How do you grip a protein surface made largely of β-strands, where greasy side chains sit among charged and polar ones? A binder has to cover the hydrophobic patches while giving the polar groups it buries a substitute for water. That is the problem posed here by a DUF3085 domain-containing protein from Pseudomonas.

The target sequence: MKLEAENSPVVVGVNQAQIIKTLKKLKSYGPSSFACITDDEGNYVQVAGGRFTCFIERYDAKSKKLFRGYHSNSSTNFEDGSLLSFGAGRVPLKKDEWFNIDDVIEVFSLFNQNQSLPATVYWREINILSQSDG

The starting binder, a 122-residue nanobody: QVQLVESGGGMVQPGGSLRLSCAASGFPFDFYPMSWVRRAPGKGPEWVSTINASGGSTYYADSVKGRFTISRDNAKNTLYLQMNSLKPEDTALYYCARSYFFSLSFPLFDHWGQGTQVTVSS

Predicted starting complex, target first:
């Protein structure tokens, strides 16, 4: 398992304390606005944004499919299409795609333990083009 | 829809320079990080460089650091790659790619151009 974050050194063999520290530092306006945890097979979970306004995605390396996280408990007042700006760019999100970082810490922790992700988080496939099938 | 069209490739001697361009259309160009990816003969794709949406942050593969410079002009919807001190191992088909969202270890791209050929030989 490795943990990557904007403007931070890569951590190999990451533990729970390092996950919490890294994710709690995230701010949409930087200097750290995104992080990613990756296993040895190339599966990953990533987050962008800040403490109260972030989104998550997961990648399945075998199927080469990317998924956007959503949940029924979103309490944000944001409309569909509201933009998240972060260090890489700007992303329009649906109103059910906004997370609190504490929920994301649980997702990263379970991924790091090779355990099932929380049942309260649902996954919507995002269309991507394959690099190899070009 | 999304179109990415690369140009500026050609044949050059070792030590030479080329500037690649990528014309982007069909999407809000300034929302997305952009990348260059190359495919050498008989090889799989190799990530070369990424630039964030604003142009304020750039990233390079170790094999090209100090020789290549990625840039963008968001007013012209154009991505650039300045390639200096070219080596025979830089010979490849160079693709402009829209970066979806990135892992530093496993960058993903959701759209590709058709590529422009760069050949470095004596």
């Amino acid at each position: 398992m490795k943990l990557e974050a904007e403007n931070s050194p890569v951590v190999v063999g990451v533990n729970q304390a390092q996950i919490i520290k890294t994710l709690k530092k995230l701010k949409s306006y930087g200097p750290s606005s995104f992080a990613c945890i990756t296993d040895d097979e190339g599966n990953y979970v990533q987050v962008a944004g800040g403490r109260f306004t972030c989104f998550i995605e997961r990648y399945d390396a075998k199927s080469k499919k990317l998924f956007r996280g959503y949940h029924s408990n979103s309490s944000t007042n944001f409309e569909d299409g509201s933009l998240l700006s972060f260090g890489a760019g700007r992303v329009p999100l649906k109103k059910d795609e906004w997370f609190n970082i504490d929920d994301v810490i649980e997702v990263f922790s379970l991924f790091n333990q090779n355990q099932s992700l929380p049942a309260t988080v649902y996954w919507r496939e995002i269309n991507i083009l394959s690099q190899s099938d070009g | 829809q999304v179109q990415l069209v690369e140009s500026g490739g050609g044949m050059v001697q070792p030590g030479g320079s080329l500037r690649l361009s990528c014309a982007a259309s069909g999407f809000p160009f300034d929302f997305y990080p952009m990348s260059w990816v190359r495919r050498a003969p008989g090889k799989g794709p190799e990530w070369v460089s990424t630039i964030n949406a604003s142009g304020g942050s750039t990233y390079y593969a170790d094999s090209v650091k100090g020789r290549f410079t990625i840039s963008r002009d968001n007013a012209k919807n154009t991505l650039y790659l300045q390639m200096n001190s070219l080596k025979p191992e830089d010979t490849a088909l160079y693709y402009c790619a829209r970066s979806y969202f990135f892992s530093l270890s496993f960058p993903l791209f959701d759209h590709w151009g058709q590529g422009t050929q760069v050949t470095v030989s004596s």

Every structure and binding outcome here is computed, with nothing measured. Numbering is sequential along each chain and follows no antibody scheme. Each trial changes the running best binder, beginning with the starting design.

## Trial 1: F31→W

In the binder's CDR1 loop, F31 rests against target L83 and R90 and shares a backbone hydrogen bond with R90. After F31→W, how does the binder compare with the start?

It is predicted to bind better, and W31 is kept. Tryptophan has the same partners, while binder F109 and W112 lose touch with target Q131. The larger ring may cover the leucine and the arginine's hydrocarbon stem more fully.

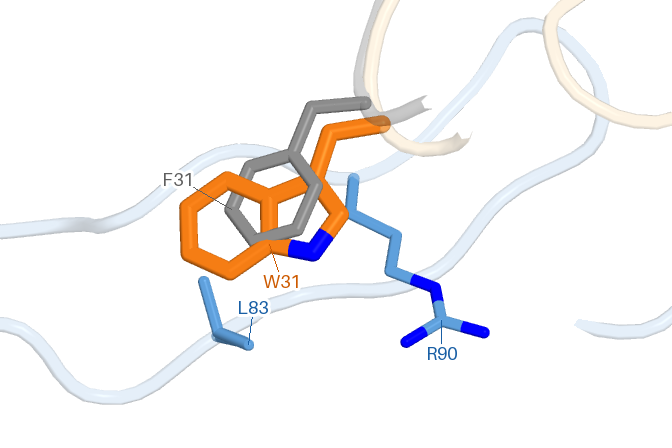
F31→W beside target L83 and R90, with the old side chain gray, the new one orange and target residues blue. Throughout, dashed lines are the polar contacts of just the one model drawn; the description keeps to bonds found in a majority of the models.

## Trial 2: P33→W

Nearby in CDR1, P33 sits against target A88. Would P33→W outcompete the running best?

No, it is predicted to lose badly. The variant cannot be placed reliably on the target, so its contacts are unknown. Tryptophan is probably too bulky for a spot so close to the target's loop.

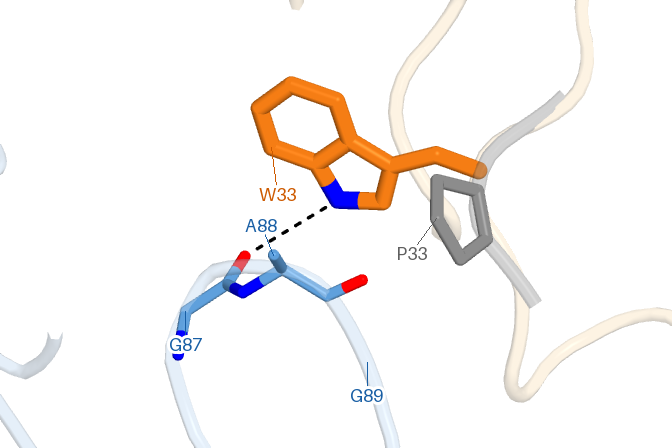
P33→W beside target G87, A88 and G89.

## Trial 3: F101→L

In CDR3, F101 touches target Q46, A48, F55 and F86. Does F101→L improve binding or spoil it?

Neither, by this prediction, so F101 stays. Leucine gives up those partners and leans on target E57 instead. The contacts do not explain why leaving that mostly hydrophobic patch costs so little.

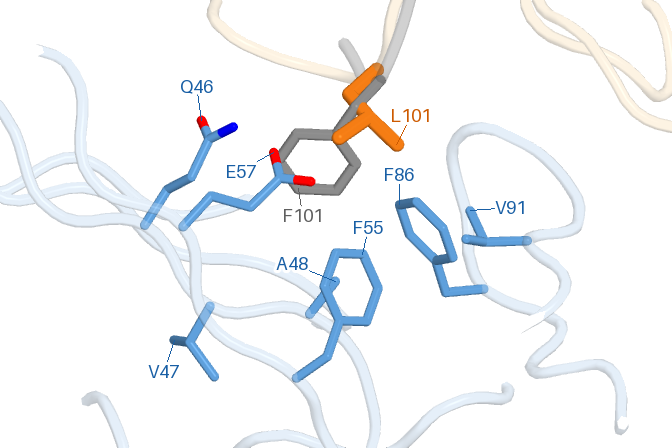
F101→L among target Q46, A48, F55, E57 and F86.

## Trial 4: Y100→I

Binder Y100 hydrogen-bonds to target E57 and R68 and lies against L66, I126 and I128. How does Y100→I stack up against the running best?

Predicted binding is roughly level, and Y100 stays. Isoleucine retains only I128, while binder W112 regains target Q131. Tyrosine's hydrogen bonds may bring little net benefit, since water can also satisfy those charged partners.

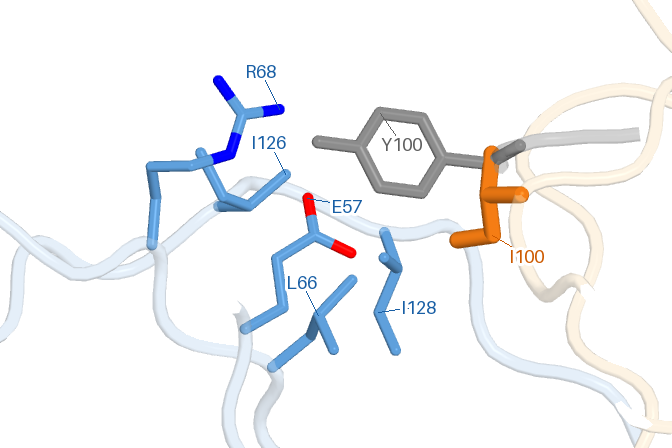
Y100→I near target E57, L66, R68, I126 and I128.

## Trial 5: W31→E + F102→V

Binder W31 covers target L83 and R90, and F102 in CDR3 touches target F34. Is binding increased, decreased or unchanged by W31→E + F102→V?

Sharply decreased, the prediction says, with no dependable bound arrangement. Glutamate puts a charge where a ring lay, and valine shortens a hydrophobic side chain. Either change, or both, could be responsible.

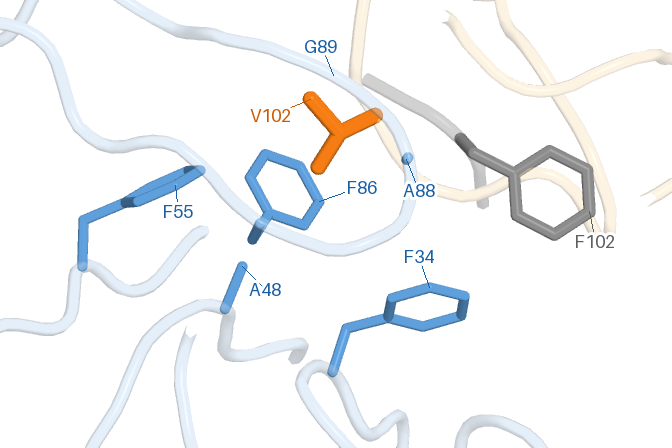
F102→V, with the variant overlaid on the earlier design's pose, near target F34, A48, F55 and F86.

## Trial 6: N52→I

In CDR2, N52 hydrogen-bonds to the backbone of target G87 and touches A88. Up, down or flat: where does binding go after N52→I?

Down, as modelled. Isoleucine still meets A88, and binder S103 picks up target Y44, but the hydrogen bond is gone. A hydrocarbon side chain cannot supply it, which likely explains the loss.

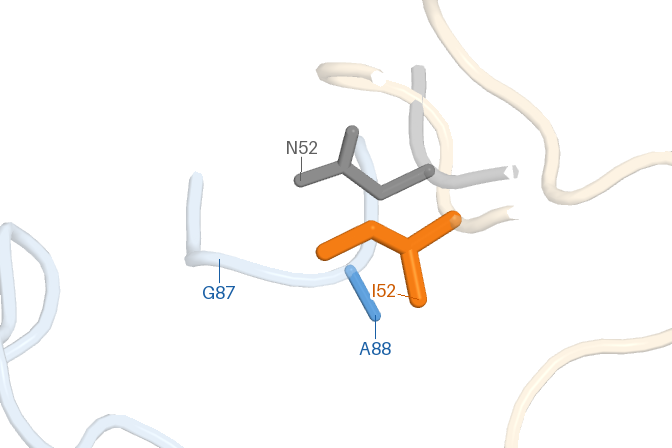
N52→I beside target G87 and A88.

## Trial 7: Y100→H + F102→L

Binder Y100 still hydrogen-bonds to target E57 and R68, while binder F102 touches only target F34. Following Y100→H + F102→L, how does the binder compare with the running best?

It is predicted to bind better, and both changes carry forward. H100 keeps the bond to E57 and contact with target L66. L102 nestles among target F34, Q46, V47, A48, F55 and F86, its backbone hydrogen-bonding to Q46. Binder F109 and W112 also engage target L129, the former through a backbone hydrogen bond. Leucine may fit this pocket better than a rigid ring, but the credit belongs to the pair.

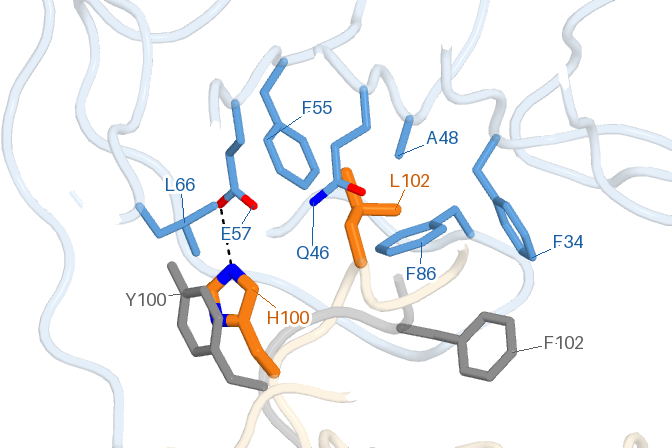
Y100→H + F102→L among target F34, Q46, A48, F55, E57, L66 and F86.

## Trial 8: H100→E + L104→R

Binder H100 bonds to target E57, and L104, further along CDR3, lies against target E4, F34, A35 and C36. Would H100→E + L104→R outcompete the running best?

No, it is expected to lose by a wide margin, and no trustworthy complex emerges. Glutamate may repel E57, and arginine may be awkward on a largely nonpolar patch despite nearby E4. The two effects cannot be separated here.

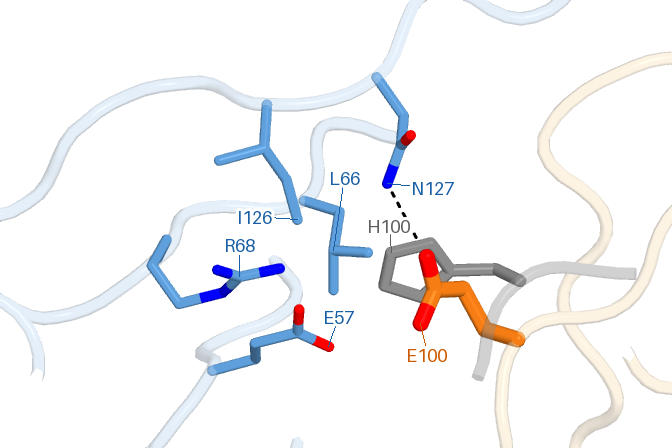
H100→E near target E57, L66 and R68.

## Trial 9: S105→T

In CDR3, S105 hydrogen-bonds to target E4 and T38 and touches Y44. Does S105→T tend to help binding or hurt it?

It seems to do neither in the prediction, so serine stays. Threonine only grazes target E4 and C36, suggesting that serine's hydrogen bonds contribute little overall.

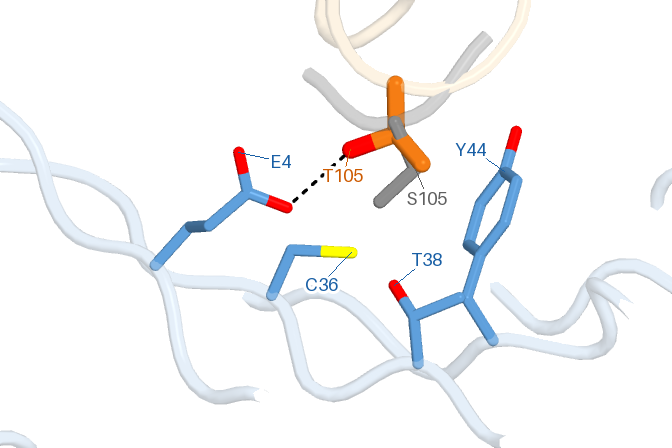
S105→T near target E4, C36, T38 and Y44.

## Trial 10: W31→Y

Binder W31 now spans target L83, R90 and P92. Where does W31→Y stand against the running best?

About level in computed binding, and W31 remains. Tyrosine keeps L83, R90 and the backbone hydrogen bond but misses P92, and binder P33 slips off target A88. Both tyrosine and tryptophan extend further than phenylalanine, which may be what this surface rewards.

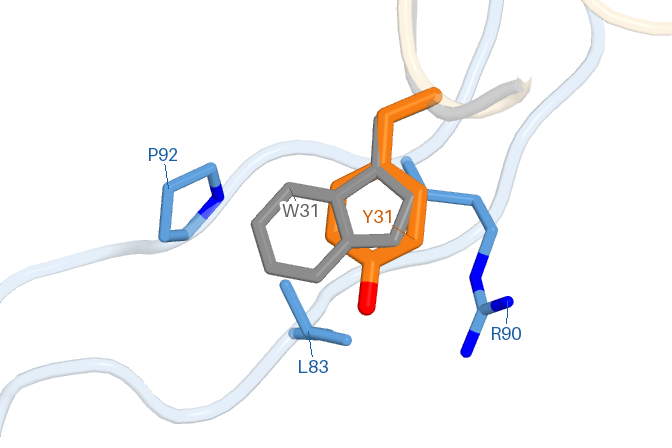
W31→Y beside target L83, R90 and P92.

## Trial 11: P33→L

In the running best, P33 still rests on target A88. Does P33→L increase binding, decrease it or leave it unchanged?

Predicted binding decreases. Leucine keeps the A88 contact, but binder F101 shifts from target G89, R90 and V91 to F34, Q46 and A48. Together with the tryptophan result, this suggests that proline's compactness or rigidity helps seat the binder's loops.

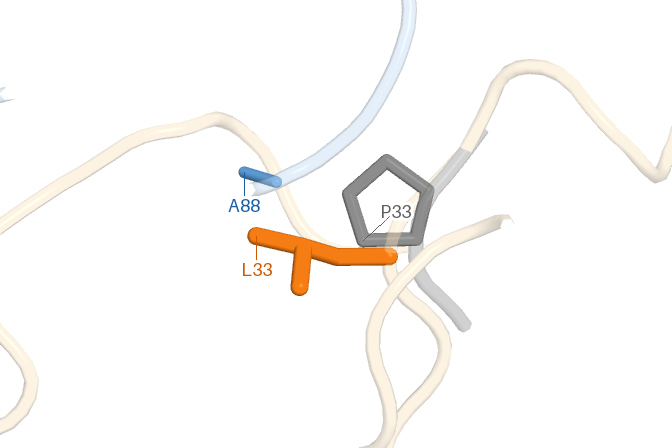
P33→L beside target A88.

## Trial 12: F101→R

Binder F101 lies along target F86, G89, R90 and V91. Is binding up, down or flat after F101→R?

Down, in the prediction. Arginine finds no consistent partner, binder P33 loses target A88, and binder L102 loses its backbone bond to target Q46. Since leucine is tolerated here in an earlier design, the trouble may be a positive charge amid hydrophobic residues and beside R90.

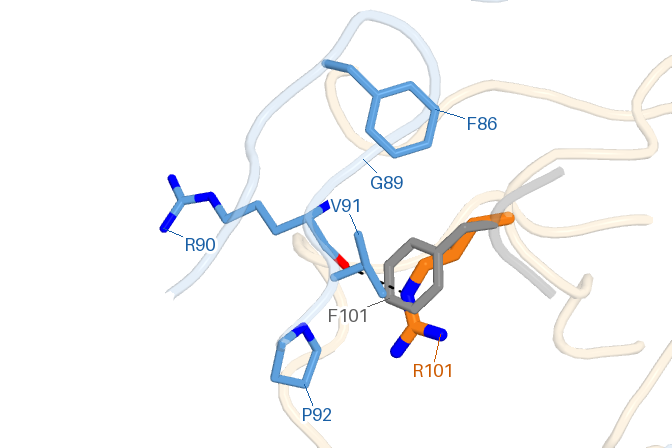
F101→R near target F86, G89, R90, V91 and P92.

## Trial 13: L104→I

Binder L104 contacts target E4, F34, A35 and C36. With L104→I, how does binding compare with the running best?

It is computed to be better, and I104 is kept. Isoleucine touches the same residues, while binder S105 loses its hydrogen bond to E4. The contacts do not explain the gain, though branching nearer the backbone might steady the loop.

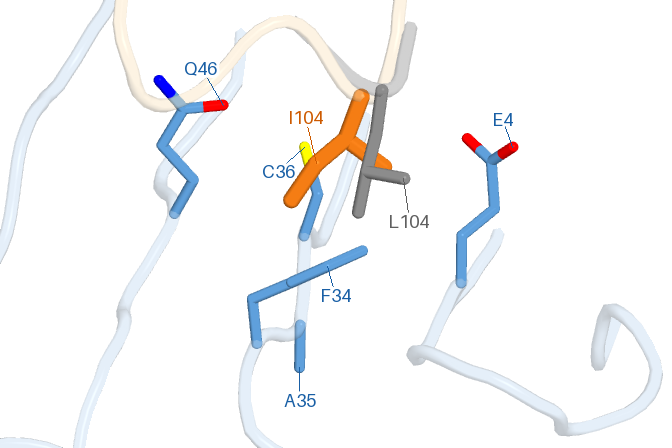
L104→I among target E4, F34, A35 and C36.

## Trial 14: F106→H

In CDR3, F106 leans on target Y44 and Y59. Would F106→H beat the running best to the target?

Yes, it is predicted to, and H106 carries forward. Histidine keeps Y44, leaves Y59, and both touches and hydrogen-bonds to target T38. Binder I104 meanwhile loses target E4, A35 and C36. A polar ring probably suits this spot because it can lie against a tyrosine while pairing with a threonine.

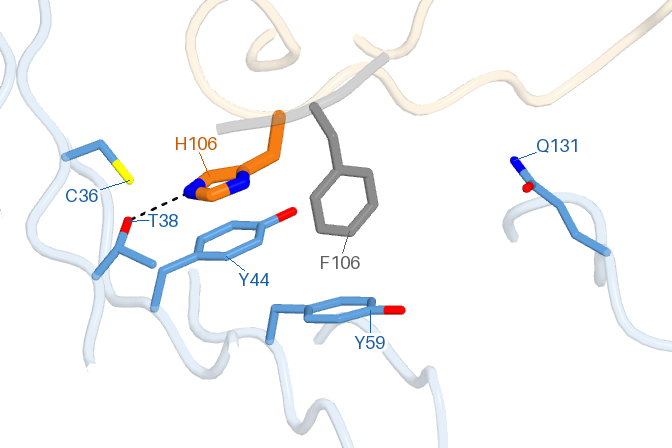
F106→H near target C36, T38, Y44 and Y59.

## Trial 15: F101→I + L102→Y

Binder F101 now covers target F86, R90, V91 and P92, while L102 fills the target pocket around F34, A48 and F55. Does F101→I + L102→Y improve binding or spoil it?

It spoils predicted binding severely. I101 makes no lasting contact, and Y102 reaches only F86. Binder L108 gains target Y59, but binder W112 loses target L129. Neighboring hydrophobic anchors seem to be lost together, though this trial alone cannot divide the blame.

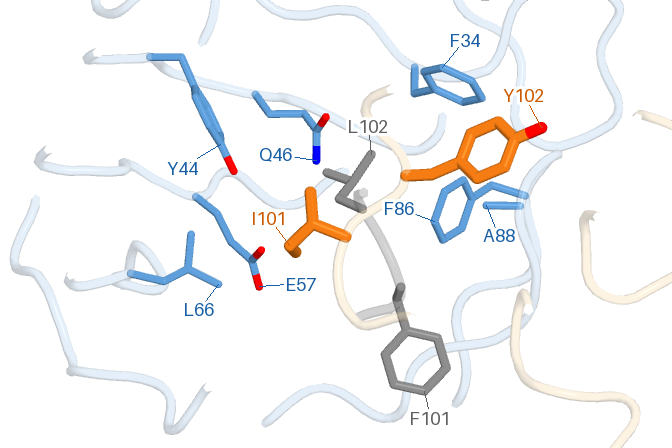
F101→I + L102→Y near target F34, Y44, Q46, E57 and F86.

## Trial 16: L102→Y

Binder L102 occupies that same pocket, its backbone bonded to target Q46. How does L102→Y alone stack up against the running best?

It falls behind in predicted binding. Tyrosine keeps only target F34 and loses the backbone bond, while binder F101 trades target R90 for F55. The ring is probably too large or too polar for the pocket. The drop is smaller than with both changes, suggesting that F101→I adds harm of its own in that pair.

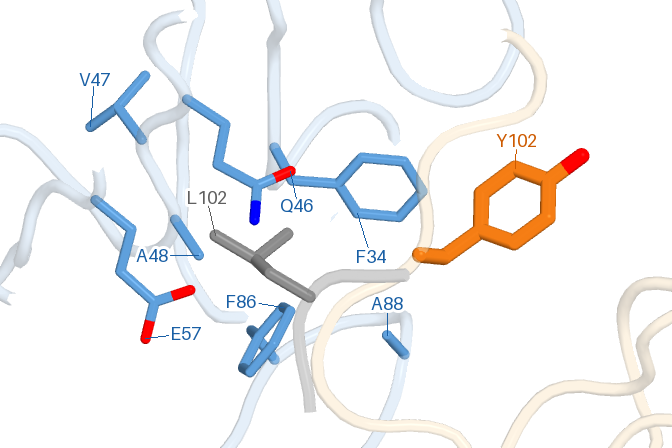
L102→Y among target F34, Q46, V47, A48 and F86.

## What this target wants

The overall best design comes from trial 14 and carries F31→W + Y100→H + F102→L + L104→I + F106→H. It is predicted to bind far better than the start, with a confidently modelled interface.

Its sequence: QVQLVESGGGMVQPGGSLRLSCAASGFPFDWYPMSWVRRAPGKGPEWVSTINASGGSTYYADSVKGRFTISRDNAKNTLYLQMNSLKPEDTALYYCARSHFLSISHPLFDHWGQGTQVTVSS

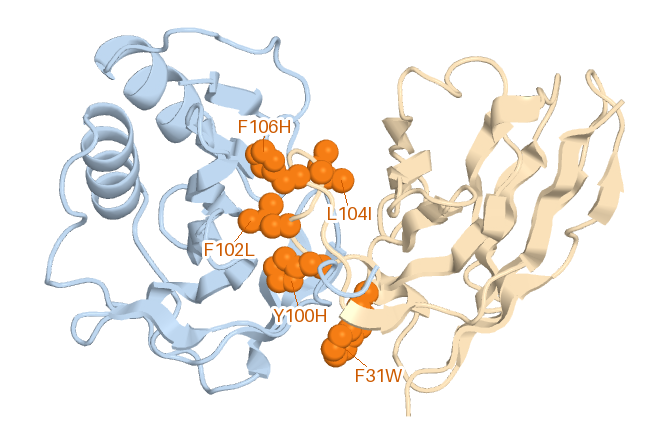
The final complex, with the target pale blue, the binder pale orange and side chains that differ from the start as orange spheres.

The predictions favor a hydrophobic center in CDR3, shaped to fit. Leucine at binder position 102 fills the pocket lined by target F34, A48, F55 and F86, phenylalanine at 101 covers the adjoining patch around target V91, and isoleucine at 104 sits against F34. On either side, histidines at 100 and 106 hydrogen-bond to target E57 and T38, although the gain with H100 is seen only together with L102. Position 105 accepts serine or threonine.

Outside CDR3, the predictions favor tryptophan or tyrosine at 31 over target L83 and R90, compact proline at 33 against target A88, and asparagine at 52 to pair with the backbone of target G87.

They argue against extra bulk at 33, a purely hydrophobic side chain at 52, arginine at 101 and tyrosine at 102, especially with isoleucine at 101. New charges at 31, 100 and 104 also deserve caution, though each appears only alongside another change.